Target: a Macro domain-containing protein from Bacillota, possibly a single domain of it: MDIRFTNDNIFDVNAESIVYFTDNTLIGEKSNELIENAGERILETIQKLNGCPTGEVKIIPGYNLKQNYVFLSVLPEKIENKVEIELFKSLFNKLFILAEEYKISSFAIDVLYMQTIYGDNYIRLLNNIVRSTDMKYNDYTIYMSKEIN

Starting nanobody, numbered sequentially along the chain: QVQLQESGGGLVQAGGSLRLSCAASGRTSSLLSEGWFRQAPGKEREFVAAVDFIFDVPYYADSVKGRFTISRDNAKNTVFLQMNSLKPEDTAVYYCAGRESSRNIRYEEYYDYWGKGTQVTVSS

Modelled complex:
């Protein structure tokens, strides 16, 4: 697994997919930037999903985005106990299963959002994901975007 | 391992319609999308339309939106391009292309299989 940090805006990253973190309604304020960049067709698609449970991920087309697919991902709001850690791990396991199904091997991830909700602890959580999956997904490229939009 | 064959090209007057077909054969289950590109004399080949087989979602170049419709008959492994309200600027060789990657559907460099092309000529 190839991990790259970038200061580029997440929507400018040349990756096959974007891992976009939002609330469980999928249409809250965090999703506004996604909808602005992808165009109005993505809003229609998101509304038909009728939300997404915490710890779950749904894949949709990227429409006007540079990235062809979007992983709408609902993180636990905090990581304070074992259940919340397992939800975090479960989300990424499901994401990589979907990625294999759709032949996706490059991802742009909004790590500023994770830092906002988990503080610097997000680094340890991501490292645990990388270690647990590295041999299975060794041809994956992950771009960690840190640009504030 | 996938073969693509275009048909339906020809000469048509401005304002007219044509329907292009792209028949796929071989290992067609490997395809994630099919699309149409076109090349006018002296110009670079450009994206026209594509359909994503995963979500059954069409994509169009701005120049053809509202005039062209891409569709798929999955049972026959055939993709169609219905071209309405044709203009002389639509005159080109139209190529069918197939994509196995998840890279951007609008970029020709990510398409793995190409037909030989069919000529569309729109007279004024």
């Amino acid at each position: 697994m190839d991990i790259r940090f970038t200061n580029d805006n997440i929507f400018d990253v040349n990756a096959e997919s974007i891992v976009y973190f939002t609330d469980n309604t999928l249409i809250g304020e965090k999703s506004n930037e996604l909808i602005e960049n992808a165009g109005e067709r993505i809003l229609e698609t998101i509304q038909k999903l009728n939300g997404c449970p915490t710890g779950e991920v749904k894949i949709i087309p990227g429409y006007n985005l540079k990235q062809n697919y979007v992983f709408l991902s609902v993180l636990p709001e905090k990581i304070e106990n074992k259940v919340e850690i397992e939800l975090f791990k479960s989300l990424f396991n499901k994401l990589f299963i979907l990625a294999e199904e759709y032949k996706i091997s490059s991802f742009a991830i909004d790590v500023l959002y994770m830092q906002t909700i988990y503080g610097d602890n997000y680094i340890r959580l991501l490292n645990n994901i990388v270690r647990s999956t590295d041999m299975k997904y060794n041809d994956y490229t992950i771009y960690m975007s840190k640009e504030i939009n | 391992q996938v073969q693509l064959q275009e048909s339906g090209g020809g000469l048509v007057q401005a304002g007219g319609s044509l329907r292009l077909s792209c028949a796929a054969s071989g290992r067609t289950s490997s395809l994630l999308s099919e699309g149409w590109f076109r090349q006018a004399p002296g110009k670079e080949r450009e994206f026209v339309a594509a359909v994503d087989f995963i979500f059954d979602v069409p994509y169009y170049a701005d120049s053809v939106k509202g005039r062209f419709t891409i569709s798929r008959d999955n049972a026959k492994n055939t993709v169609f391009l219905q071209m309405n309200s044709l203009k002389p600027e639509d005159t080109a060789v139209y190529y069918c292309a197939g994509r196995e990657s998840s890279r951007n559907i609008r970029y020709e460099e990510y398409y793995d299989y190409w037909g030989k092309g069919t000529q569309v000529t729109v007279s004024s």

The structures and effects described here are all model predictions, and none has been checked by experiment.

## Mutant 1: positions 54 and 103

What happens when the binder takes I to P at position 54 in CDR2, and R to F at position 103 in CDR3?

Result: The predicted effect is positive, and both edits enter the running best. R103 packed against target E16, while F103 covers A15 too, perhaps because a flat ring offers a broader surface. P54 keeps isoleucine's contact with target Y102 but loses Y69, against which binder D52 now packs. Neither edit can be credited alone.

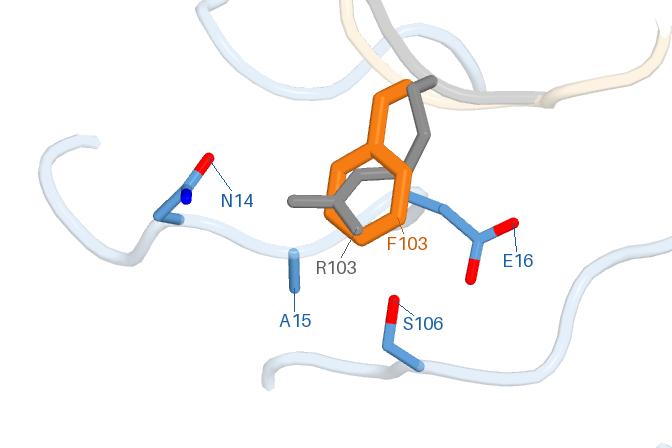
R to F at position 103 near target A15 and E16, with the old side chain gray, the new one orange and target residues blue. In every panel, a dashed line is a polar contact in that particular model; some don't hold up in repeat predictions, and the text doesn't count them.

## Mutant 2: positions 52 and 102

How about D to W at position 52, with S to D at position 102?

Result: A large predicted loss, with no reliable bound structure. Binder D52 hydrogen-bonded to target Y69, and tryptophan may be too bulky there. Binder S102 lay against target E16, which could repel a second acid.

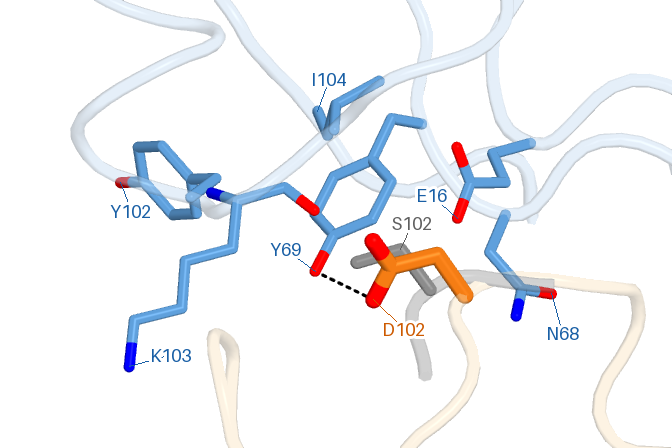
S to D at position 102 near target E16, Y69, Y102 and K103.

## Mutant 3: positions 55 and 99

What follows from F to N at position 55 and R to T at position 99?

Result: The pair is predicted to weaken binding sharply, and its placement becomes uncertain. Binder F55 rested on target I59, I60, P61, Y69 and Y102, a largely hydrophobic patch ill suited to a small amide. Binder R99 only grazed target N68, so losing the ring is the likelier cause.

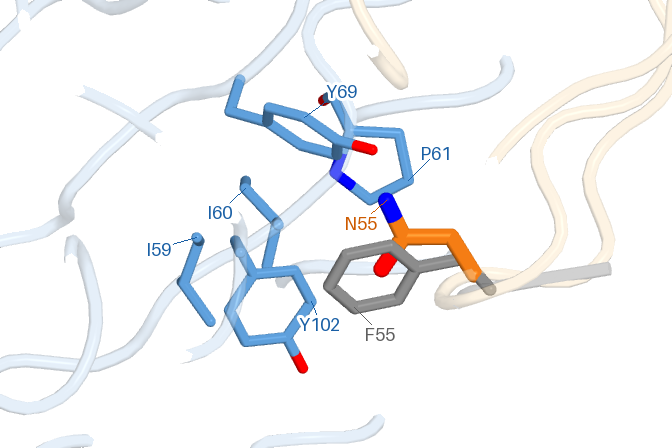
F to N at position 55, laid onto the earlier pose, near target I59, P61 and Y69.

## Mutant 4: positions 52 and 58

Can CDR2 take D to T at position 52 and P to Y at position 58?

Result: This is expected to hurt badly, and no dependable complex emerges. Threonine may not reproduce the hydrogen bond from binder D52 to target Y69. Binder P58 bonded to target R41 through its backbone, which proline's ring may hold in position.

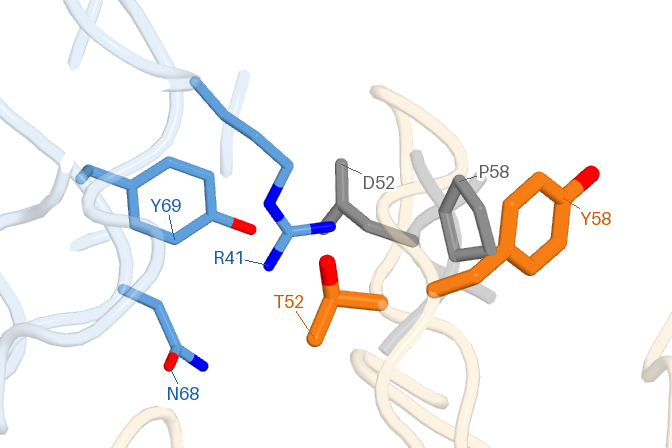
D to T at position 52 and P to Y at position 58, near target R41 and Y69.

## Mutant 5: positions 54 and 59

Where do P to S at position 54 and Y to L at position 59 lead?

Result: The predicted effect is strongly negative, leaving the binding arrangement unresolved. Binder P54 packed on target Y102, and binder Y59 on target Y63. Both replacements offer these rings less surface, so either could be responsible.

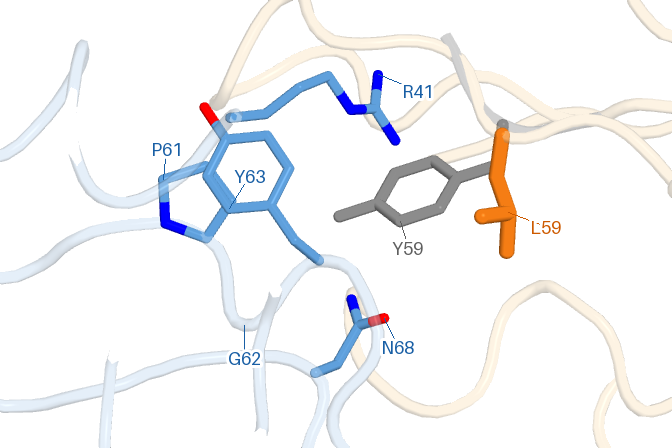
Y to L at position 59, laid onto the earlier pose, near target Y63.

## Mutant 6: positions 30 and 52

What of S to T at position 30 in CDR1, with D to N at position 52?

Result: Binding is predicted to weaken greatly, and the model cannot settle on a complex. Binder S30 reached target K103 through its backbone, which threonine could also do. Asparagine keeps the size of D52 but drops its charge, perhaps making a poorer partner for target Y69.

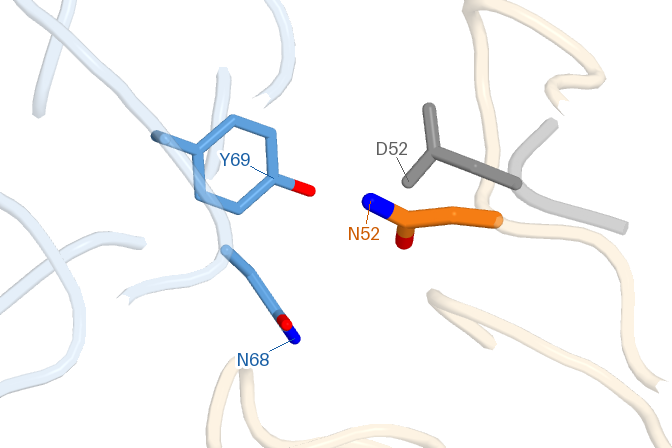
D to N at position 52 near target N68 and Y69.

## Mutant 7: positions 55 and 103

Can aliphatic side chains replace rings, with F to V at position 55 and F to L at position 103?

Result: The predicted loss is large, with no trustworthy placement. Binder F55 covered the patch around target P61, and binder F103 covered target A15 and E16. Both replacements are hydrophobic, so size or flatness probably matters at one site or both.

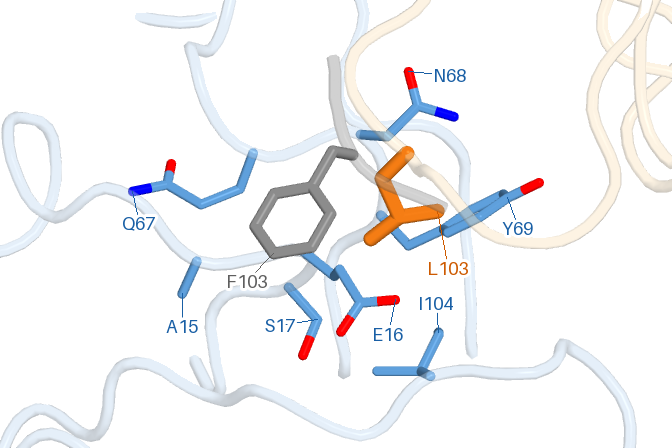
F to L at position 103, laid onto the earlier pose, near target A15 and E16.

## Mutant 8: positions 103 and 105

How does CDR3 respond to F to I at position 103 and I to A at position 105?

Result: These edits are expected to hurt considerably, and the bound structure is uncertain. Branched isoleucine may cover target A15 and E16 poorly. Binder I105 bonded to target N68 through its backbone, which alanine retains, though the loop could shift.

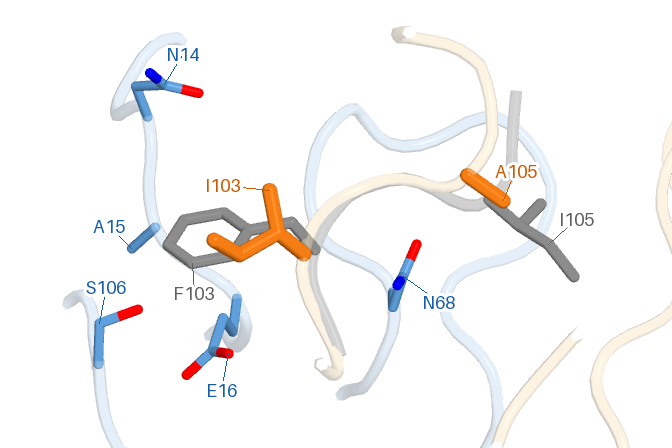
F to I at position 103 and I to A at position 105, near target A15, E16 and N68.

## Mutant 9: positions 54 and 102

What do P to Q at position 54 and S to A at position 102 do?

Result: They are predicted to strengthen binding, and both join the running best. Binder Q54 keeps the packing on target Y102, adds Y69, and hydrogen-bonds to the Y102 backbone. Binder A102 still packs on target E16 and Y69 but loses serine's bonds to the backbone of Y102 and K103. Elsewhere, binder F103 gains target N14, and binder S30 loses its bond to target K103. Glutamine's reach and polar tip may outweigh these losses, although neither edit is isolated.

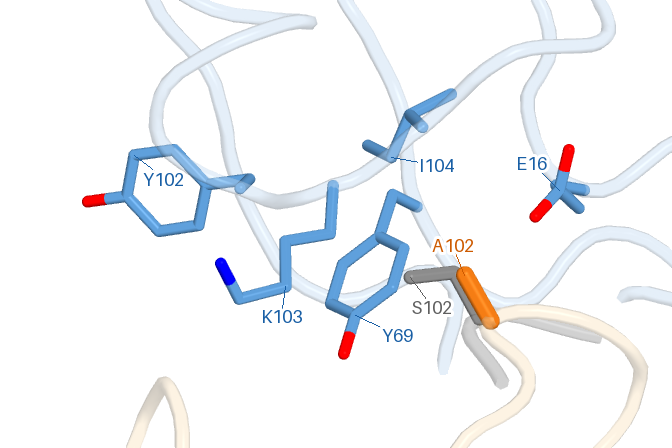
S to A at position 102 near target E16, Y69, Y102 and K103.

## Mutant 10: positions 101 and 102

And S to N at position 101, with A to T at position 102?

Result: A predicted gain, so the running best takes both edits. Binder T102 adds a hydrogen bond to target E16 and packing on K103, plausibly through its hydroxyl and methyl. Position 101 makes no lasting contact before or after, though an indirect contribution is possible. Binder Q54 trades packing on target Y69 for a hydrogen bond, and binder N104 packs on target K66. The contacts of binder F103 with target N14 and binder I105 with target N68 fade.

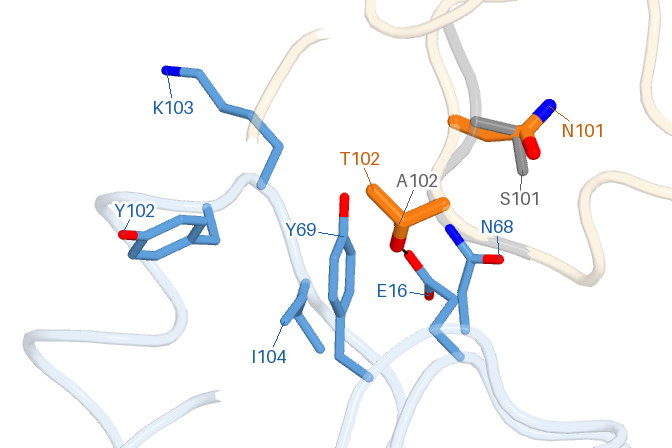
S to N at position 101 and A to T at position 102, near target E16, Y69 and K103.

## Mutant 11: positions 102 and 105

Is there room for T to E at position 102 and I to F at position 105?

Result: The predicted effect is heavily negative, and no clear complex forms in the model. Glutamate, like aspartate earlier, would put an acid beside target E16, where threonine made a hydrogen bond. Binder I105 only brushed target N68, but a ring there might crowd the loop.

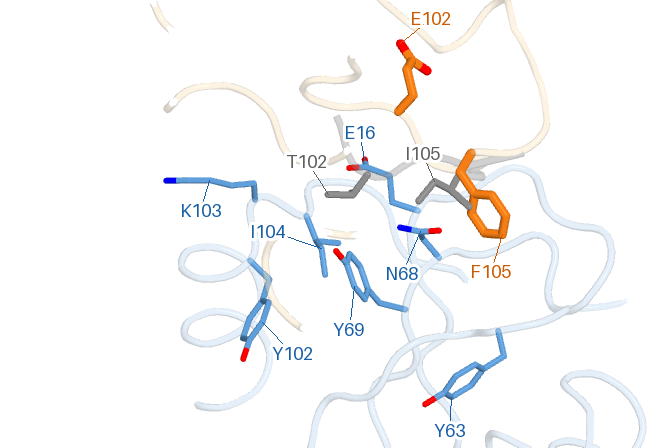
T to E at position 102 and I to F at position 105, laid onto the earlier pose, near target E16 and N68.

## Mutant 12: positions 55 and 105

What comes of F to G at position 55 and I to S at position 105?

Result: This mutant is predicted to weaken binding severely and has no reliable placement. Glycine leaves no side chain to cover the hydrophobic patch around target P61. That probably matters more than binder I105's faint contact with target N68.

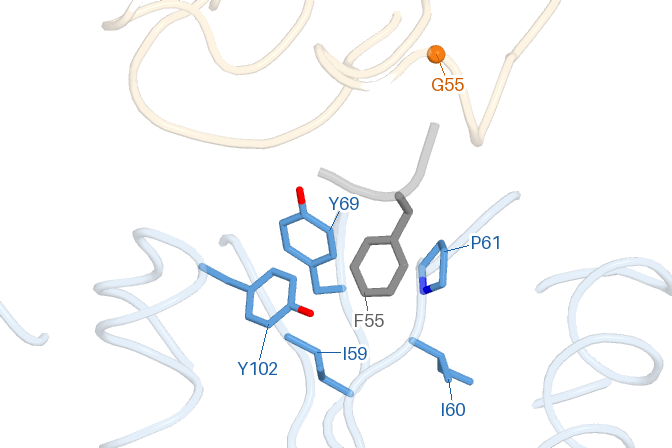
F to G at position 55, laid onto the earlier pose, near target I59, P61 and Y69.

## Mutant 13: positions 102 and 110

How do T to S at position 102 and Y to L at position 110 fare?

Result: They bring a large predicted loss. Binder S102 bonds to target E16 through its backbone instead and no longer packs on K103. Binder L110 lacks tyrosine's hydroxyl and loses the bond to target N14. Binder Q54 also reverts from bonding with target Y69 to packing on it. Serine and alanine both served at position 102 earlier, which casts suspicion on position 110.

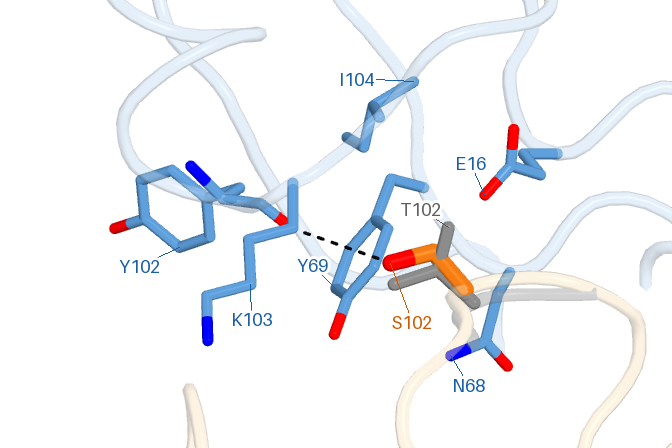
T to S at position 102 near target E16, Y69 and K103.

## Mutant 14: positions 54 and 55

What do charges do in CDR2, with Q to K at position 54 and F to D at position 55?

Result: The pair is expected to hurt greatly, and its placement is unresolved. Lysine may not reproduce binder Q54's bonds to target Y69 and the Y102 backbone. Aspartate would press a charge against the hydrophobic patch that binder F55 covered, which is probably costly.

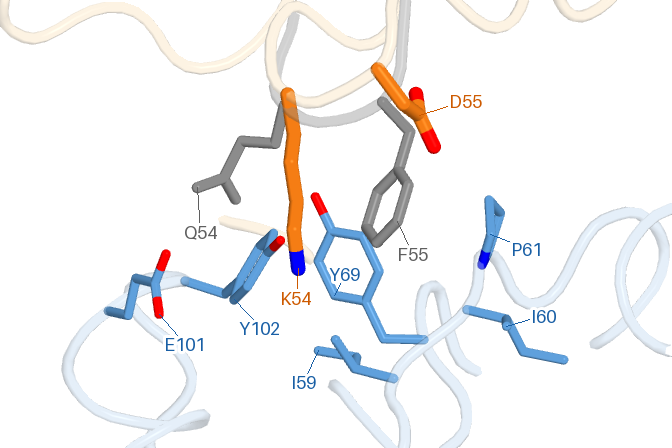
Q to K at position 54 and F to D at position 55, laid onto the earlier pose, near target P61, Y69 and Y102.

## Mutant 15: positions 32 and 58

What about L to Q at position 32 in CDR1, with P to E at position 58?

Result: The predicted effect is strongly negative. Binder L32 packed on target K103, whereas Q32 only skims Y102 and K103. Binder E58 keeps the backbone bond to target R41, yet binder Q54 loses both its hydrogen bonds. Removing proline may loosen CDR2, outweighing new packing by binder Q54 on target Y69 and binder V57 on target P61.

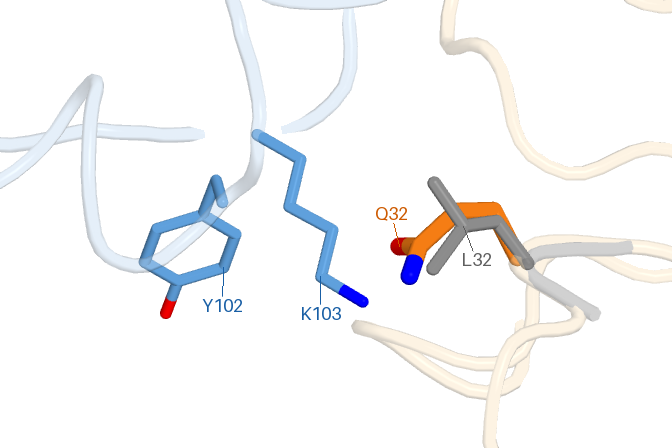
L to Q at position 32 near target Y102 and K103.

## Mutant 16: positions 32 and 99

How do L to V at position 32 and R to K at position 99 compare?

Result: The predicted effect is about neutral, and the running best stays. Shorter V32 only grazes target K103, and binder K99 skims target N68 as arginine did. New backbone bonds from binder T102, F103 and I105 to N68 may offset the packing lost at target K103 and K66. Looser contact at position 32 therefore seems insufficient to explain mutant 15.

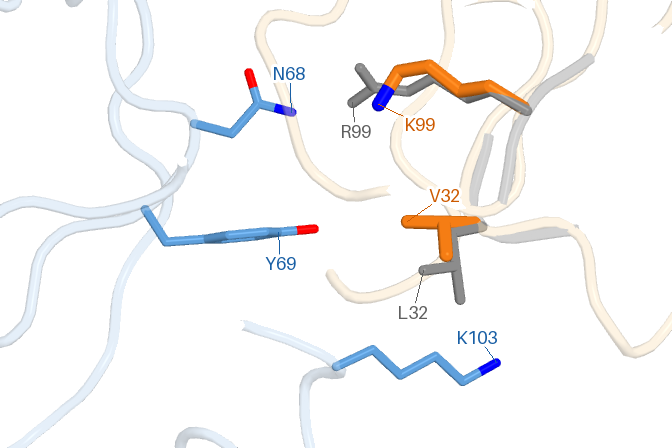
L to V at position 32 and R to K at position 99, near target N68 and K103.

## Mutant 17: positions 52 and 55

What happens with D to N at position 52 and F to L at position 55?

Result: A steep predicted loss, without a dependable bound structure. Binder D52 and F55 both contacted target Y69. Removing the charge from one and the ring from the other may undermine that shared site, but their effects cannot be separated.

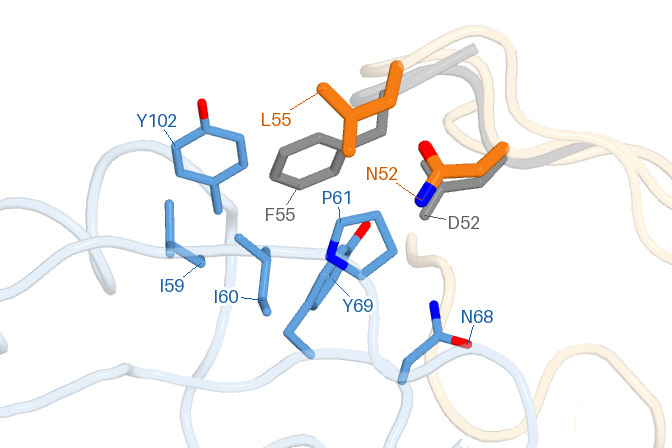
D to N at position 52 and F to L at position 55, laid onto the earlier pose, near target P61 and Y69.

## Mutant 18: positions 105 and 110

What is the effect of I to S at position 105 and Y to H at position 110?

Result: These edits are predicted to weaken binding greatly, leaving the complex uncertain. Histidine is shorter than binder Y110 and may not reach target N14. Binder I105 hardly met target N68, so contacts say little about any cost of serine there.

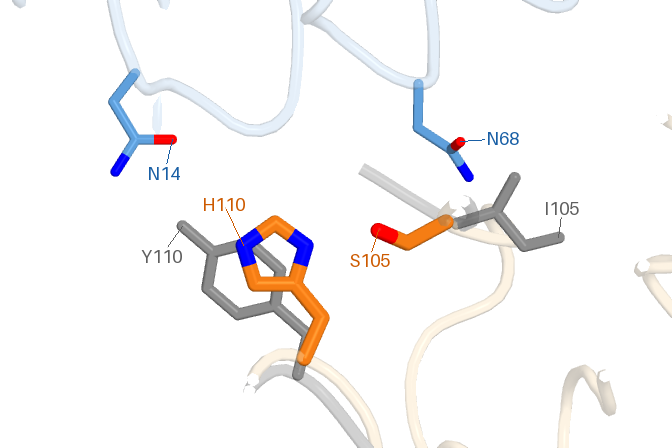
I to S at position 105 and Y to H at position 110, near target N14 and N68.

## The overall best

Mutant 10 is the best design, carrying Q54, N101, T102 and F103, with a large predicted gain over the start and a confidently modelled interface: QVQLQESGGGLVQAGGSLRLSCAASGRTSSLLSEGWFRQAPGKEREFVAAVDFQFDVPYYADSVKGRFTISRDNAKNTVFLQMNSLKPEDTAVYYCAGRENTFNIRYEEYYDYWGKGTQVTVSS

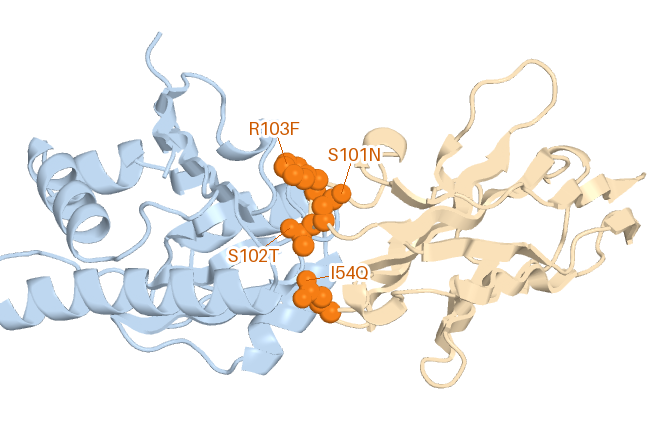
The final complex, with the target pale blue, the binder pale orange and side chains that differ from the start as orange spheres.

## What this target wants

In CDR2, the predictions favor an aromatic F55 on the target's I59, I60, P61, Y69 and Y102 patch. Beside it they favor an acidic D52 bonding to target Y69, and a long, neutral, polar Q54 bonding to Y69 and the Y102 backbone. Binder V57 and Y59 pack on target Y63, while the P58 backbone meets target R41.

In CDR3, they favor a small, uncharged residue at position 102, with threonine in the best design, and a ring at position 103 over target A15 and E16. Binder Y110 supplies a hydroxyl for target N14, while binder N104 and R106, never varied, bond to the target's Y63 to K66 loop.

Because edits come in pairs, these preferences are inferences. The predictions argue against an acid at binder position 102, aliphatic replacements for F103, smaller or polar side chains at position 55, and replacing D52, P58 or Y110. Conservative edits at positions 32 and 99 appear tolerated, with no predicted gain.